A glutamate on one helix stands out in this binding site: the starting antibody reaches it with three residues of a single loop. The target is a CDI immunity protein domain-containing protein from Enterococcus, and the binder is an antibody Fv, numbered sequentially along each chain, VH and VL. All structures and binding outcomes here are computed; none is measured.

Target: MMMEQDGKRVGGDSDHWIYLTNLKAYNEGFLLGVYLHFPFDEEDLAQAYQTICVGNEFVDEFGYSYEEYFITDYDVPFSVGEYDFPQSLAERFIKAVYKFDLNRK

Starting design: VH: EVQLVESGGGVVQPGGSLRLSCAASGFTGVAIYASWIRQAPGKGLEWVSGITLFGGSTYYRDSVKGRFTISRDNSRKTLYLQMNSLRAEDTAVYYCARIDLPKYSFEPKFYWGQGTTVTVSS VL: DIVMTQTPLSLPVTPGEPASISCRSNQDLLYSNGNTYLEWYLQKPGQSPRLLIYKVSNRASGVPDRFSGSGAGTDFTLRISRVEAEDVGVYYCMQDLKDPGTFGQGTKVDIK

A model of the two together, with the target as the first chain:
């Protein structure tokens, strides 16, 4: 078995990724995360959140939602903060790795 | 198989508004950049506006800033251009264009729609 | 705005013969990452534009190898090694270095 949990992998086929972890589940003692591989779009990101039960539709027995994530590991050629927006990271990856610069300088 | 289809063009009076749509179908890559390019009758191509993958950056030519708004709805796979305060000089065929990055290849692919016509006349 | 100037504006051609189109920018198109953001497009009669060349010399997918691009700095050339009847249309160069992206005036290529 690869070090990926239960083969959970979303996004593209590159060797670059972030590991998204359900924050509330983590604080409750459960390791619920997914490898989100670059390049990824909004549909991939939504699938990643669904896979790790991040969203207002996921609630505990008291009705409190599992809305929060954090990034616990990554493999990209730039530094990543625990609470960076995955959308911003997707755009930074394109700029940093593919050298196709969409930002008009 | 892959298609970009523009719609929403028409005839409007100066000062009027239109919303252009560009529906994408059959694409399997990541749309890393999308844009609107226009062509006035008998004239060359003119870039109008662009937007990045998640809308983190939007870009406009100076002559449309404050009047036009580019947006994308990734769930509907659709690019939009809201055009307000239209002027006669905005009369053109409007093309949507898209740059894809295939998930299995890092070679970018470039696509254009067939265009939708906007006519601004009094 | 970066101004792109094409020459010639009209290019009558004979099938089987080579053709060249020149494009000049009023600013260097080299970016700090080492890439030069110069593109070539073809708009065939009645069709939307199609990308031929990106970053000076890279052929887009599906573009025949008779099309080639060259140049550096401010001077660029599109070459068609053997013109075919299907190559008629208007050719545009475009810079994608700075906002707003800008096109040349176009070169109309027609059969003599």
């Amino acid at each position: 078995m690869m070090m990926e949990q239960d083969g959970k992998r979303v996004g593209g086929d590159s060797d670059h990724w972030i590991y998204l972890t359900n924050l509330k589940a983590y604080n409750e003692g459960f390791l619920l995360g997914v490898y989100l591989h670059f390049p990824f779009d909004e549909e991939d990101l939504a699938q990643a959140y669904q896979t790790i039960c991040v969203g207002n539709e996921f609630v505990d027995e008291f009705g409190y939602s599992y809305e929060e994530y954090f990034i616990t590991d990554y493999d990209v050629p730039f530094s990543v903060g625990e609470y960076d927006f995955p959308q911003s990271l997707a755009e930074r990856f394109i700029k940093a790795v593919y050298k196709f610069d969409l930002n008009r300088k | 198989e892959v298609q970009l289809v523009e719609s929403g063009g028409g005839v409007v009076q100066p000062g009027g508004s239109l919303r252009l749509s560009c529906a994408a179908s059959g694409f399997t890559g990541v749309a890393i950049y999308a844009s609107w390019i226009r062509q006035a009758p008998g004239k060359g191509l003119e870039w109008v506006s662009g937007i990045t993958l998640f809308g983190g950056s939007t870009y406009y030519r100076d002559s449309v800033k404050g009047r036009f708004t580019i947006s994308r709805d990734n769930s509907r796979k659709t690019l939009y251009l809201q055009m307000n305060s239209l002027r006669a000089e905005d009369t053109a065929v409007y093309y949507c264009a898209r740059i894809d990055l295939p998930k299995y290849s890092f070679e970018p692919k470039f696509y254009w729609g067939q265009g939708t016509t906007v006519t601004v006349s009094s | 705005d970066i101004v792109m100037t094409q020459t010639p504006l009209s290019l009558p051609v004979t099938p089987g013969e080579p053709a060249s189109i020149s494009c000049r920018s009023n600013q260097d198109l080299l970016y700090s990452n080492g890439n030069t953001y110069l593109e070539w497009y073809l708009q065939k009669p009645g069709q939307s534009p199609r990308l031929l060349i990106y970053k000076v010399s890279n052929r887009a997918s599906g573009v025949p190898d008779r099309f080639s691009g060259s140049g550096a700095g401010t001077d660029f050339t599109l070459r068609i090694s053997r013109v075919e009847a299907e190559d008629v249309g208007v050719y545009y160069c475009m810079q994608d270095l700075k906002d707003p992206g800008t096109f040349g005036q176009g070169t109309k290529v027609d059969i003599k």

That glutamate is target Glu91, hydrogen bonded by VH Thr52 and the backbones of VH Phe54 and Gly56, all in CDR-H2. Each design modifies the parent, meaning the best design so far.

## Design 1: VH 106, VL 101

The variant with VH Phe106→Tyr and VL Gly101→Val is predicted to bind about as well as the parent. The tyrosine keeps the ring's packing on target Ser14 and Tyr98 and adds Val97, while the valine grazes target Arg104. The extra contact brings no clear benefit, and the parent stays.

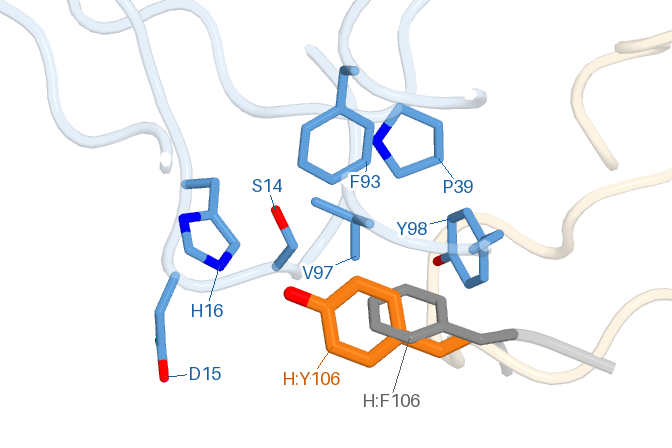
VH Phe106→Tyr near target Ser14, Val97 and Tyr98, with the old side chain gray, the new orange and target residues blue. In every panel, a dashed line is a polar contact in that particular model; the text follows the consensus of the predictions, so the two can differ.

## Design 2: VH 33 and 53, VL 31

Following VH Tyr33→Asn, VH Leu53→Lys and VL Tyr31→His, predicted binding is severely impaired. In the parent, the leucine rests against target Asp41, and both tyrosines touch the target lightly. Lysine beside aspartate looks attractive, but the variant cannot be placed reliably, so the cause remains open.

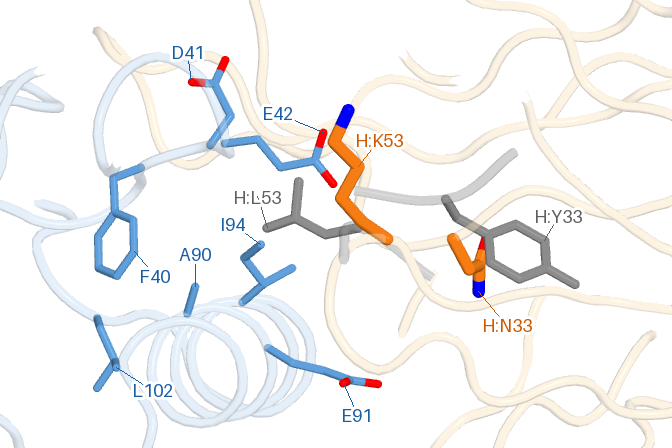
VH Leu53→Lys and Tyr33→Asn with target Asp41, Glu91 and Leu102.

## Design 3: VH 33 and 99

VH Tyr33→Gly with VH Ile99→Lys makes modelled binding weaker. The isoleucine packs against target Phe100, whereas neither new residue holds a contact. The binder shifts, and VL Asn33 meets that ring in place of VH Ile32. A charged side chain probably suits this nonpolar spot poorly.

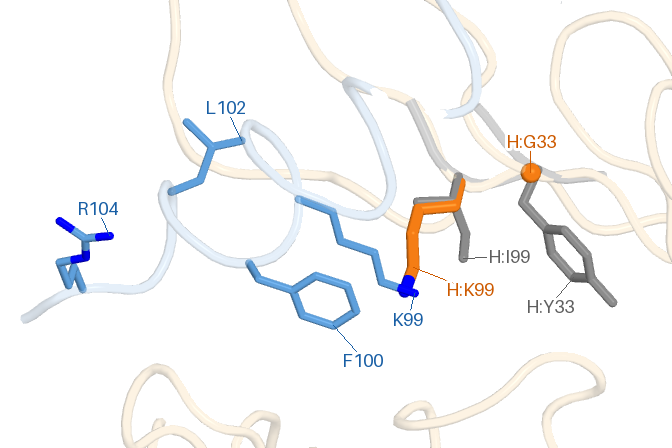
VH Ile99→Lys and Tyr33→Gly with target Phe100 and Leu102.

## Design 4: VH 104 and 110

VH Tyr104→Ser with VH Phe110→Arg gives a predicted affinity gain. Both lie in CDR-H3. The serine skims target Asp13 as the tyrosine does, and the arginine gives up the phenylalanine's packing on target Phe100. These contacts do not explain the gain. Both replacements carry forward.

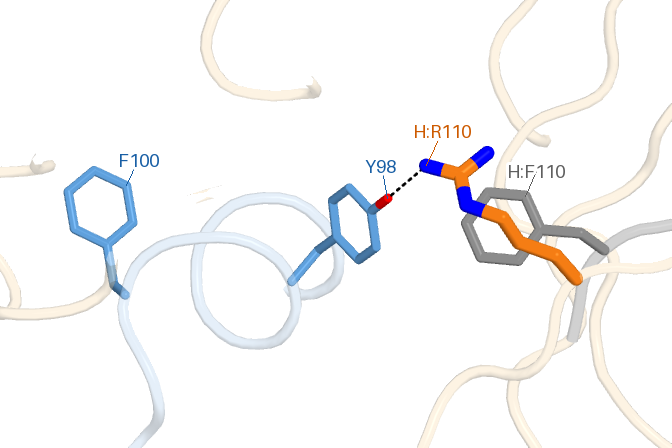
VH Phe110→Arg with target Tyr98 and Phe100.

## Design 5: VH 104, VL 97

Computed for VH Ser104→Met and VL Leu97→Gly: weaker binding. VH 104 still only brushes target Asp13, but VL 97 loses its backbone hydrogen bond to target Lys99. Glycine has the same backbone groups, so its flexibility may be what loosens the contact.

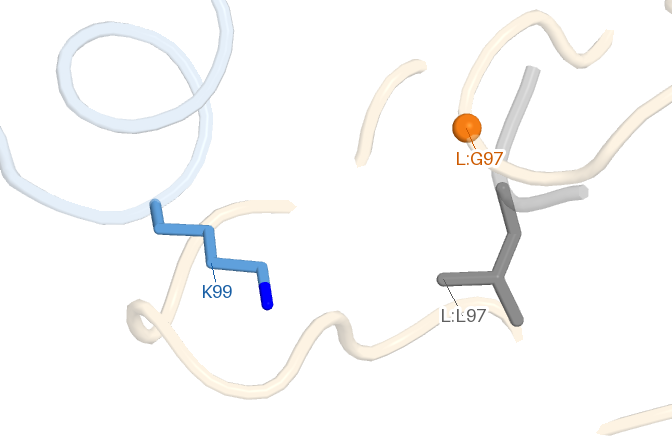
VL Leu97→Gly with target Lys99.

## Design 6: VH 34 and 52

The variant with VH Ala34→Met and VH Thr52→Ser is predicted to bind better. Serine retains a hydroxyl and the hydrogen bond to target Glu91, while VH 34 has no lasting target contact in either form. Elsewhere, VL Asp96 gains a salt bridge to target Lys99, and VH Asn74 loses its hydrogen bond to target Glu42. The benefit may come indirectly, through loop positioning. This becomes the parent.

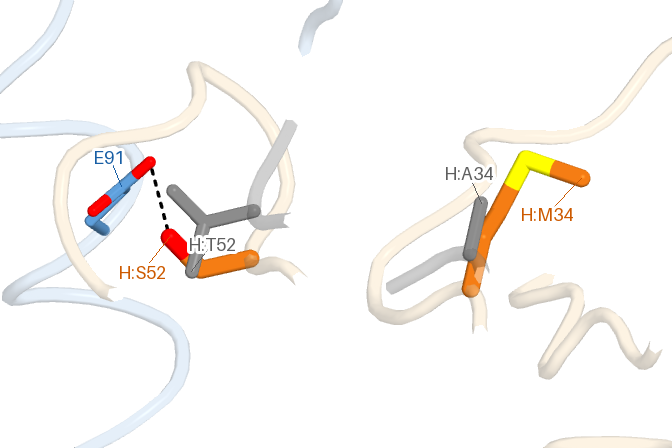
VH Thr52→Ser and Ala34→Met with target Glu91.

## Design 7: VH 101 and 106, VL 96

Following VH Leu101→Glu, VH Phe106→Tyr and VL Asp96→Tyr, the modelled complex shows greatly impaired binding. Glutamate takes the leucine's place against target Pro39 and Tyr98, plausibly a costly setting for a charge. VH 106 keeps target Ser14 but loses Tyr98, and VL 96 loses its salt bridge and backbone hydrogen bond to target Lys99. Since design 1 tolerates VH Tyr106, the other replacements are likelier culprits.

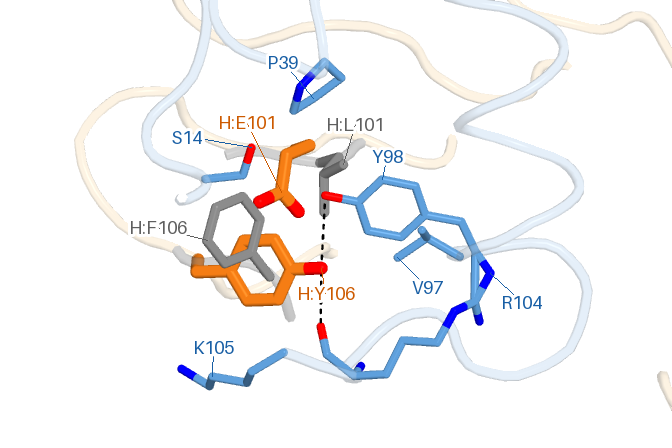
VH Phe106→Tyr and Leu101→Glu near target Ser14, Pro39 and Tyr98, with the old binder overlaid on the new pose.

## Design 8: VH 56 and 110

VH Gly56→Pro with VH Arg110→Tyr weakens predicted binding. Proline has no backbone NH to donate, and the backbone bonds from both VH 55 and 56 to target Glu91 disappear. The tyrosine adds only a faint touch on target Phe100, while VL Asp96 trades its bonds to target Lys99 for a backbone bond to target Arg104.

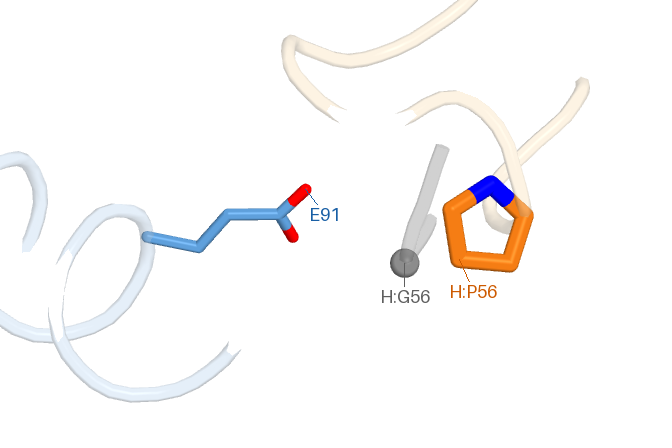
VH Gly56→Pro with target Glu91.

## Design 9: VH 53 and 54

VH Leu53→Gly with VH Phe54→Lys gives a large predicted affinity loss. In the parent, the leucine lies against target Asp41, and the phenylalanine nestles among target Phe40, Asp41, Glu42, Gln87, Ala90 and Glu91. No dependable pose emerges without them. Despite the nearby acids, positive charge apparently cannot substitute for this packing.

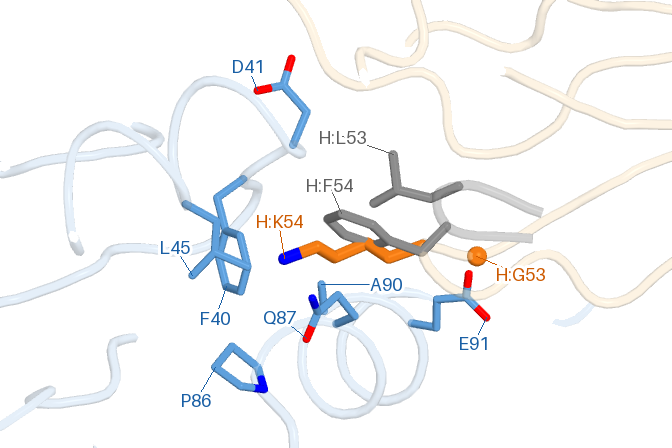
VH Phe54→Lys and Leu53→Gly, overlaid on the parent's pose, with target Phe40, Asp41, Gln87 and Glu91.

## Design 10: VH 56 and 99, VL 100

Computed for VH Gly56→Leu, VH Ile99→Val and VL Pro100→Thr: tighter binding. Leucine exchanges the glycine's backbone bond for packing along the target helix at Gln87, Ser88 and Glu91. Valine keeps the contact with target Phe100, and VL 100 stays off the target. VH Asn74 regains its bond to target Glu42, while VL Asp96 loses its salt bridge. Covering more helix is a plausible source of the gain, though no replacement is isolated. All three carry forward.

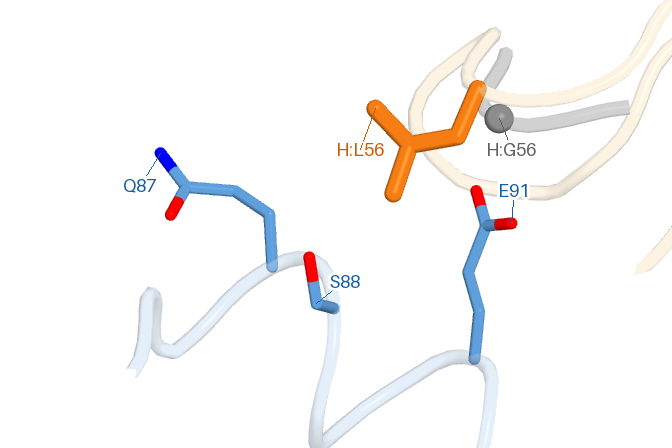
VH Gly56→Leu with target Gln87, Ser88 and Glu91.

## Design 11: VH 31 and 109, VL 37

The variant with VH Ala31→Ile, VH Lys109→Thr and VL Tyr37→Phe is expected to bind worse. Neither VH position holds the target before or after, and either ring at VL 37 packs against target Lys99. VL Asn35 even gains a bond to that lysine's backbone, so the contacts leave the loss unexplained.

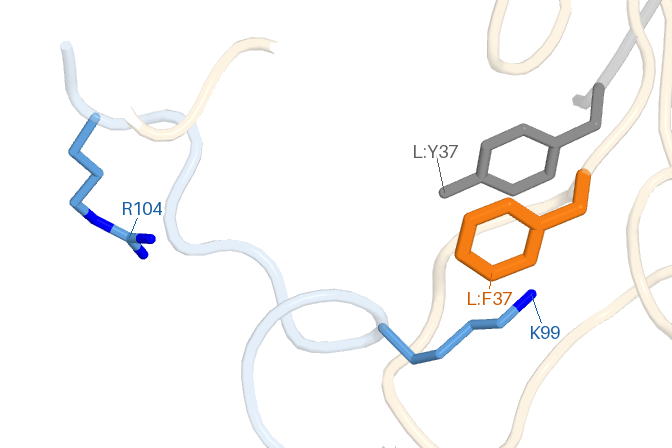
VL Tyr37→Phe with target Lys99 and Arg104.

## Design 12: VH 33 and 56

Following VH Tyr33→Lys and VH Leu56→Val, predicted binding is impaired. In this parent the tyrosine packs against target Phe100 and Leu102, and lysine holds neither. The shorter valine reaches target Glu91 but misses Gln87 and Ser88. New contacts from VH Leu53 and VL Tyr37 apparently fail to compensate.

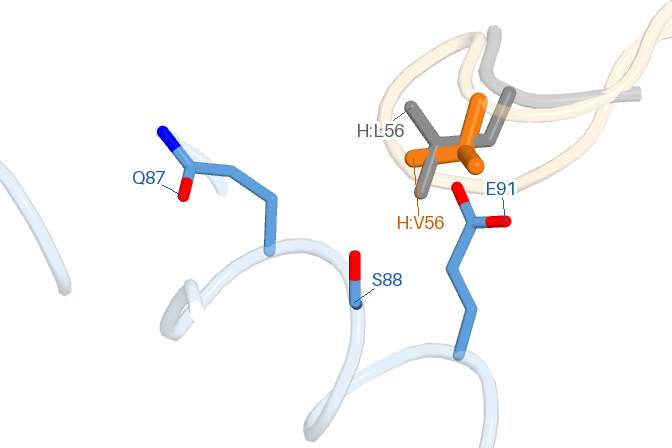
VH Leu56→Val with target Gln87, Ser88 and Glu91.

## Design 13: VH 54 and 56, VL 27

VH Phe54→Ser, VH Leu56→Lys and VL Gln27→Tyr make modelled binding much weaker. Serine hydrogen bonds to target Glu91 and lysine to target Ser88, but the broad packing at both positions vanishes. VL 27 loses only a glancing contact with target Lys105. As in design 9, polar groups seem a poor exchange for hydrophobic bulk in CDR-H2.

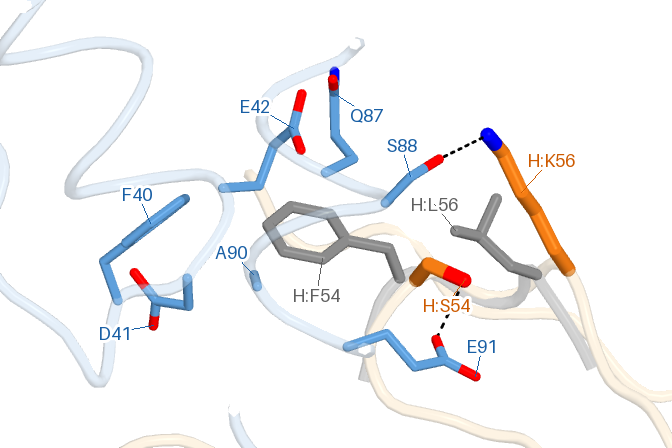
VH Phe54→Ser and Leu56→Lys with target Phe40, Ser88 and Glu91.

## Design 14: VH 109, VL 37

VH Lys109→Thr with VL Tyr37→Phe leaves predicted affinity about level. VH 109 remains out of contact, and VL 37 touches target Lys99 more lightly. The parent stays. This is design 11 without VH Ala31→Ile, which implicates that replacement in the earlier loss.

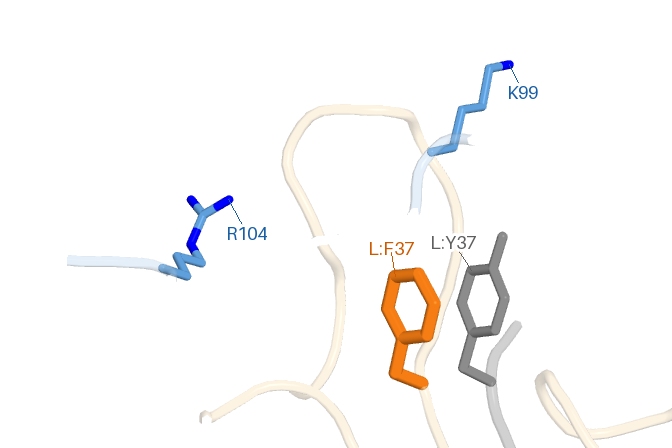
VL Tyr37→Phe beside target Lys99 and Arg104.

## Design 15: VH 33, VL 37 and 98

Computed for VH Tyr33→Ile, VL Tyr37→Phe and VL Lys98→Leu: essentially unaltered binding. VH 33 lets go of target Phe100 and Leu102, while both new VL side chains pick up target Tyr98. Packing gained may offset packing lost, and the parent is retained.

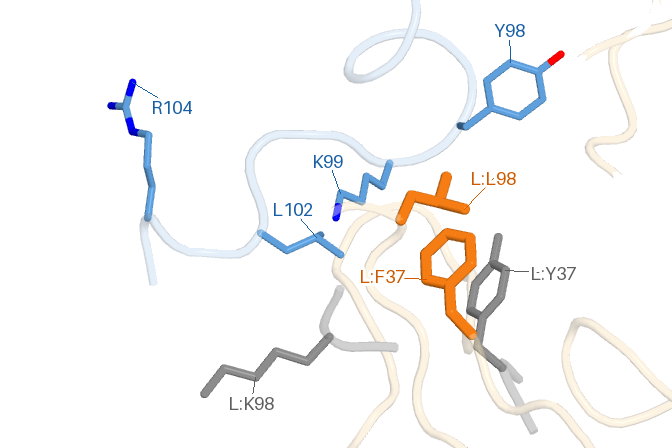
VL Tyr37→Phe and Lys98→Leu with target Tyr98 and Lys99.

## Design 16: VH 33 and 53, VL 31

The variant with VH Tyr33→Asn, VH Leu53→Ile and VL Tyr31→Phe is predicted to bind worse. The isoleucine keeps target Asp41 and adds Glu91; the phenylalanine keeps target Lys99 and adds Phe100. The small, polar asparagine, however, abandons target Phe100 and Leu102, which may outweigh those additions.

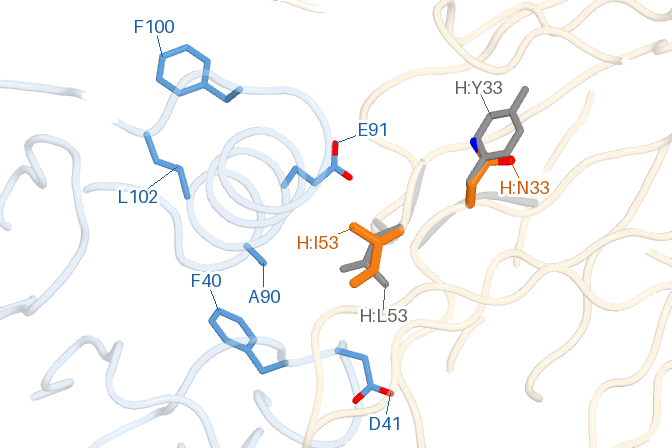
VH Leu53→Ile and Tyr33→Asn with target Asp41, Glu91, Phe100 and Leu102.

## Design 17: VH 31, VL 101

Following VH Ala31→Ile and VL Gly101→Pro, computed binding is impaired. Neither position engages the target before or after. Elsewhere, VH Lys77 loses its salt bridge to target Glu43, and VH Phe106 gains target Leu102. The bulkier VH 31 again accompanies a loss, perhaps by crowding CDR-H1, although the proline may contribute.

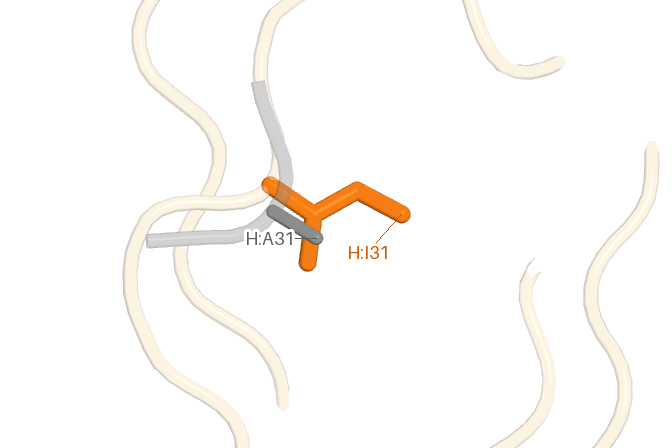
VH Ala31→Ile, with no target residue near enough to draw.

## Design 18: VH 33, VL 98

VH Tyr33→Ile with VL Lys98→Leu makes little difference to predicted binding. VH 33 again loses its packing, while the leucine, unlike the lysine, reaches target Ile94 and Tyr98 as the binder shifts. The resemblance to design 15 suggests that VL Tyr37→Phe matters little.

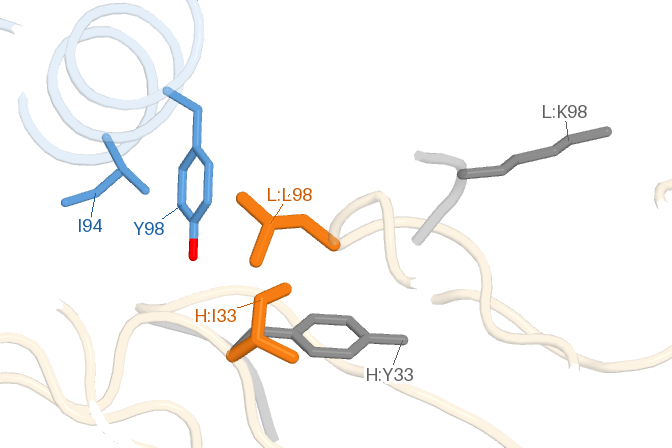
VL Lys98→Leu and VH Tyr33→Ile with target Ile94 and Tyr98, the old binder overlaid on the new pose.

## What the target asks of a binder

Design 10 is the best overall, with far better predicted binding than the start. It carries VH Ala34→Met, Thr52→Ser, Gly56→Leu, Ile99→Val, Tyr104→Ser and Phe110→Arg, plus VL Pro100→Thr.

Final design: VH: EVQLVESGGGVVQPGGSLRLSCAASGFTGVAIYMSWIRQAPGKGLEWVSGISLFGLSTYYRDSVKGRFTISRDNSRKTLYLQMNSLRAEDTAVYYCARVDLPKSSFEPKRYWGQGTTVTVSS VL: DIVMTQTPLSLPVTPGEPASISCRSNQDLLYSNGNTYLEWYLQKPGQSPRLLIYKVSNRASGVPDRFSGSGAGTDFTLRISRVEAEDVGVYYCMQDLKDTGTFGQGTKVDIK

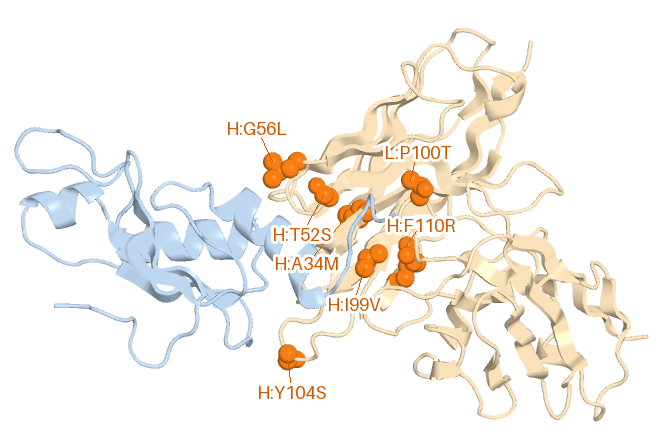
The final complex, target pale blue and binder pale orange, with side chains that differ from the start as orange spheres.

Around target Glu91, the predictions favor hydrogen bonds accompanied by hydrophobic packing: a small hydroxyl side chain at VH 52, phenylalanine at VH 54, and leucines at VH 53 and 56. Across target Tyr98, Phe100 and Leu102, they favor aliphatic residues at VH 99 and 101 and aromatic rings at VH 33 and 106, though VH Ile33 is tolerated alongside VL Leu98.

Charged residues have specific partners in the final model: VH Lys77 pairs with target Glu43, VH Lys103 with target Asp44, and VL Asp99 with target Arg104. None of these is tested by replacement.

The predictions disfavor charged or small polar residues at the packing positions, proline at VH 56, glycine at VL 97 and isoleucine at VH 31. Because the replacements come in groups, most of these preferences remain inferences, with the case against VH Ile31 the most directly supported.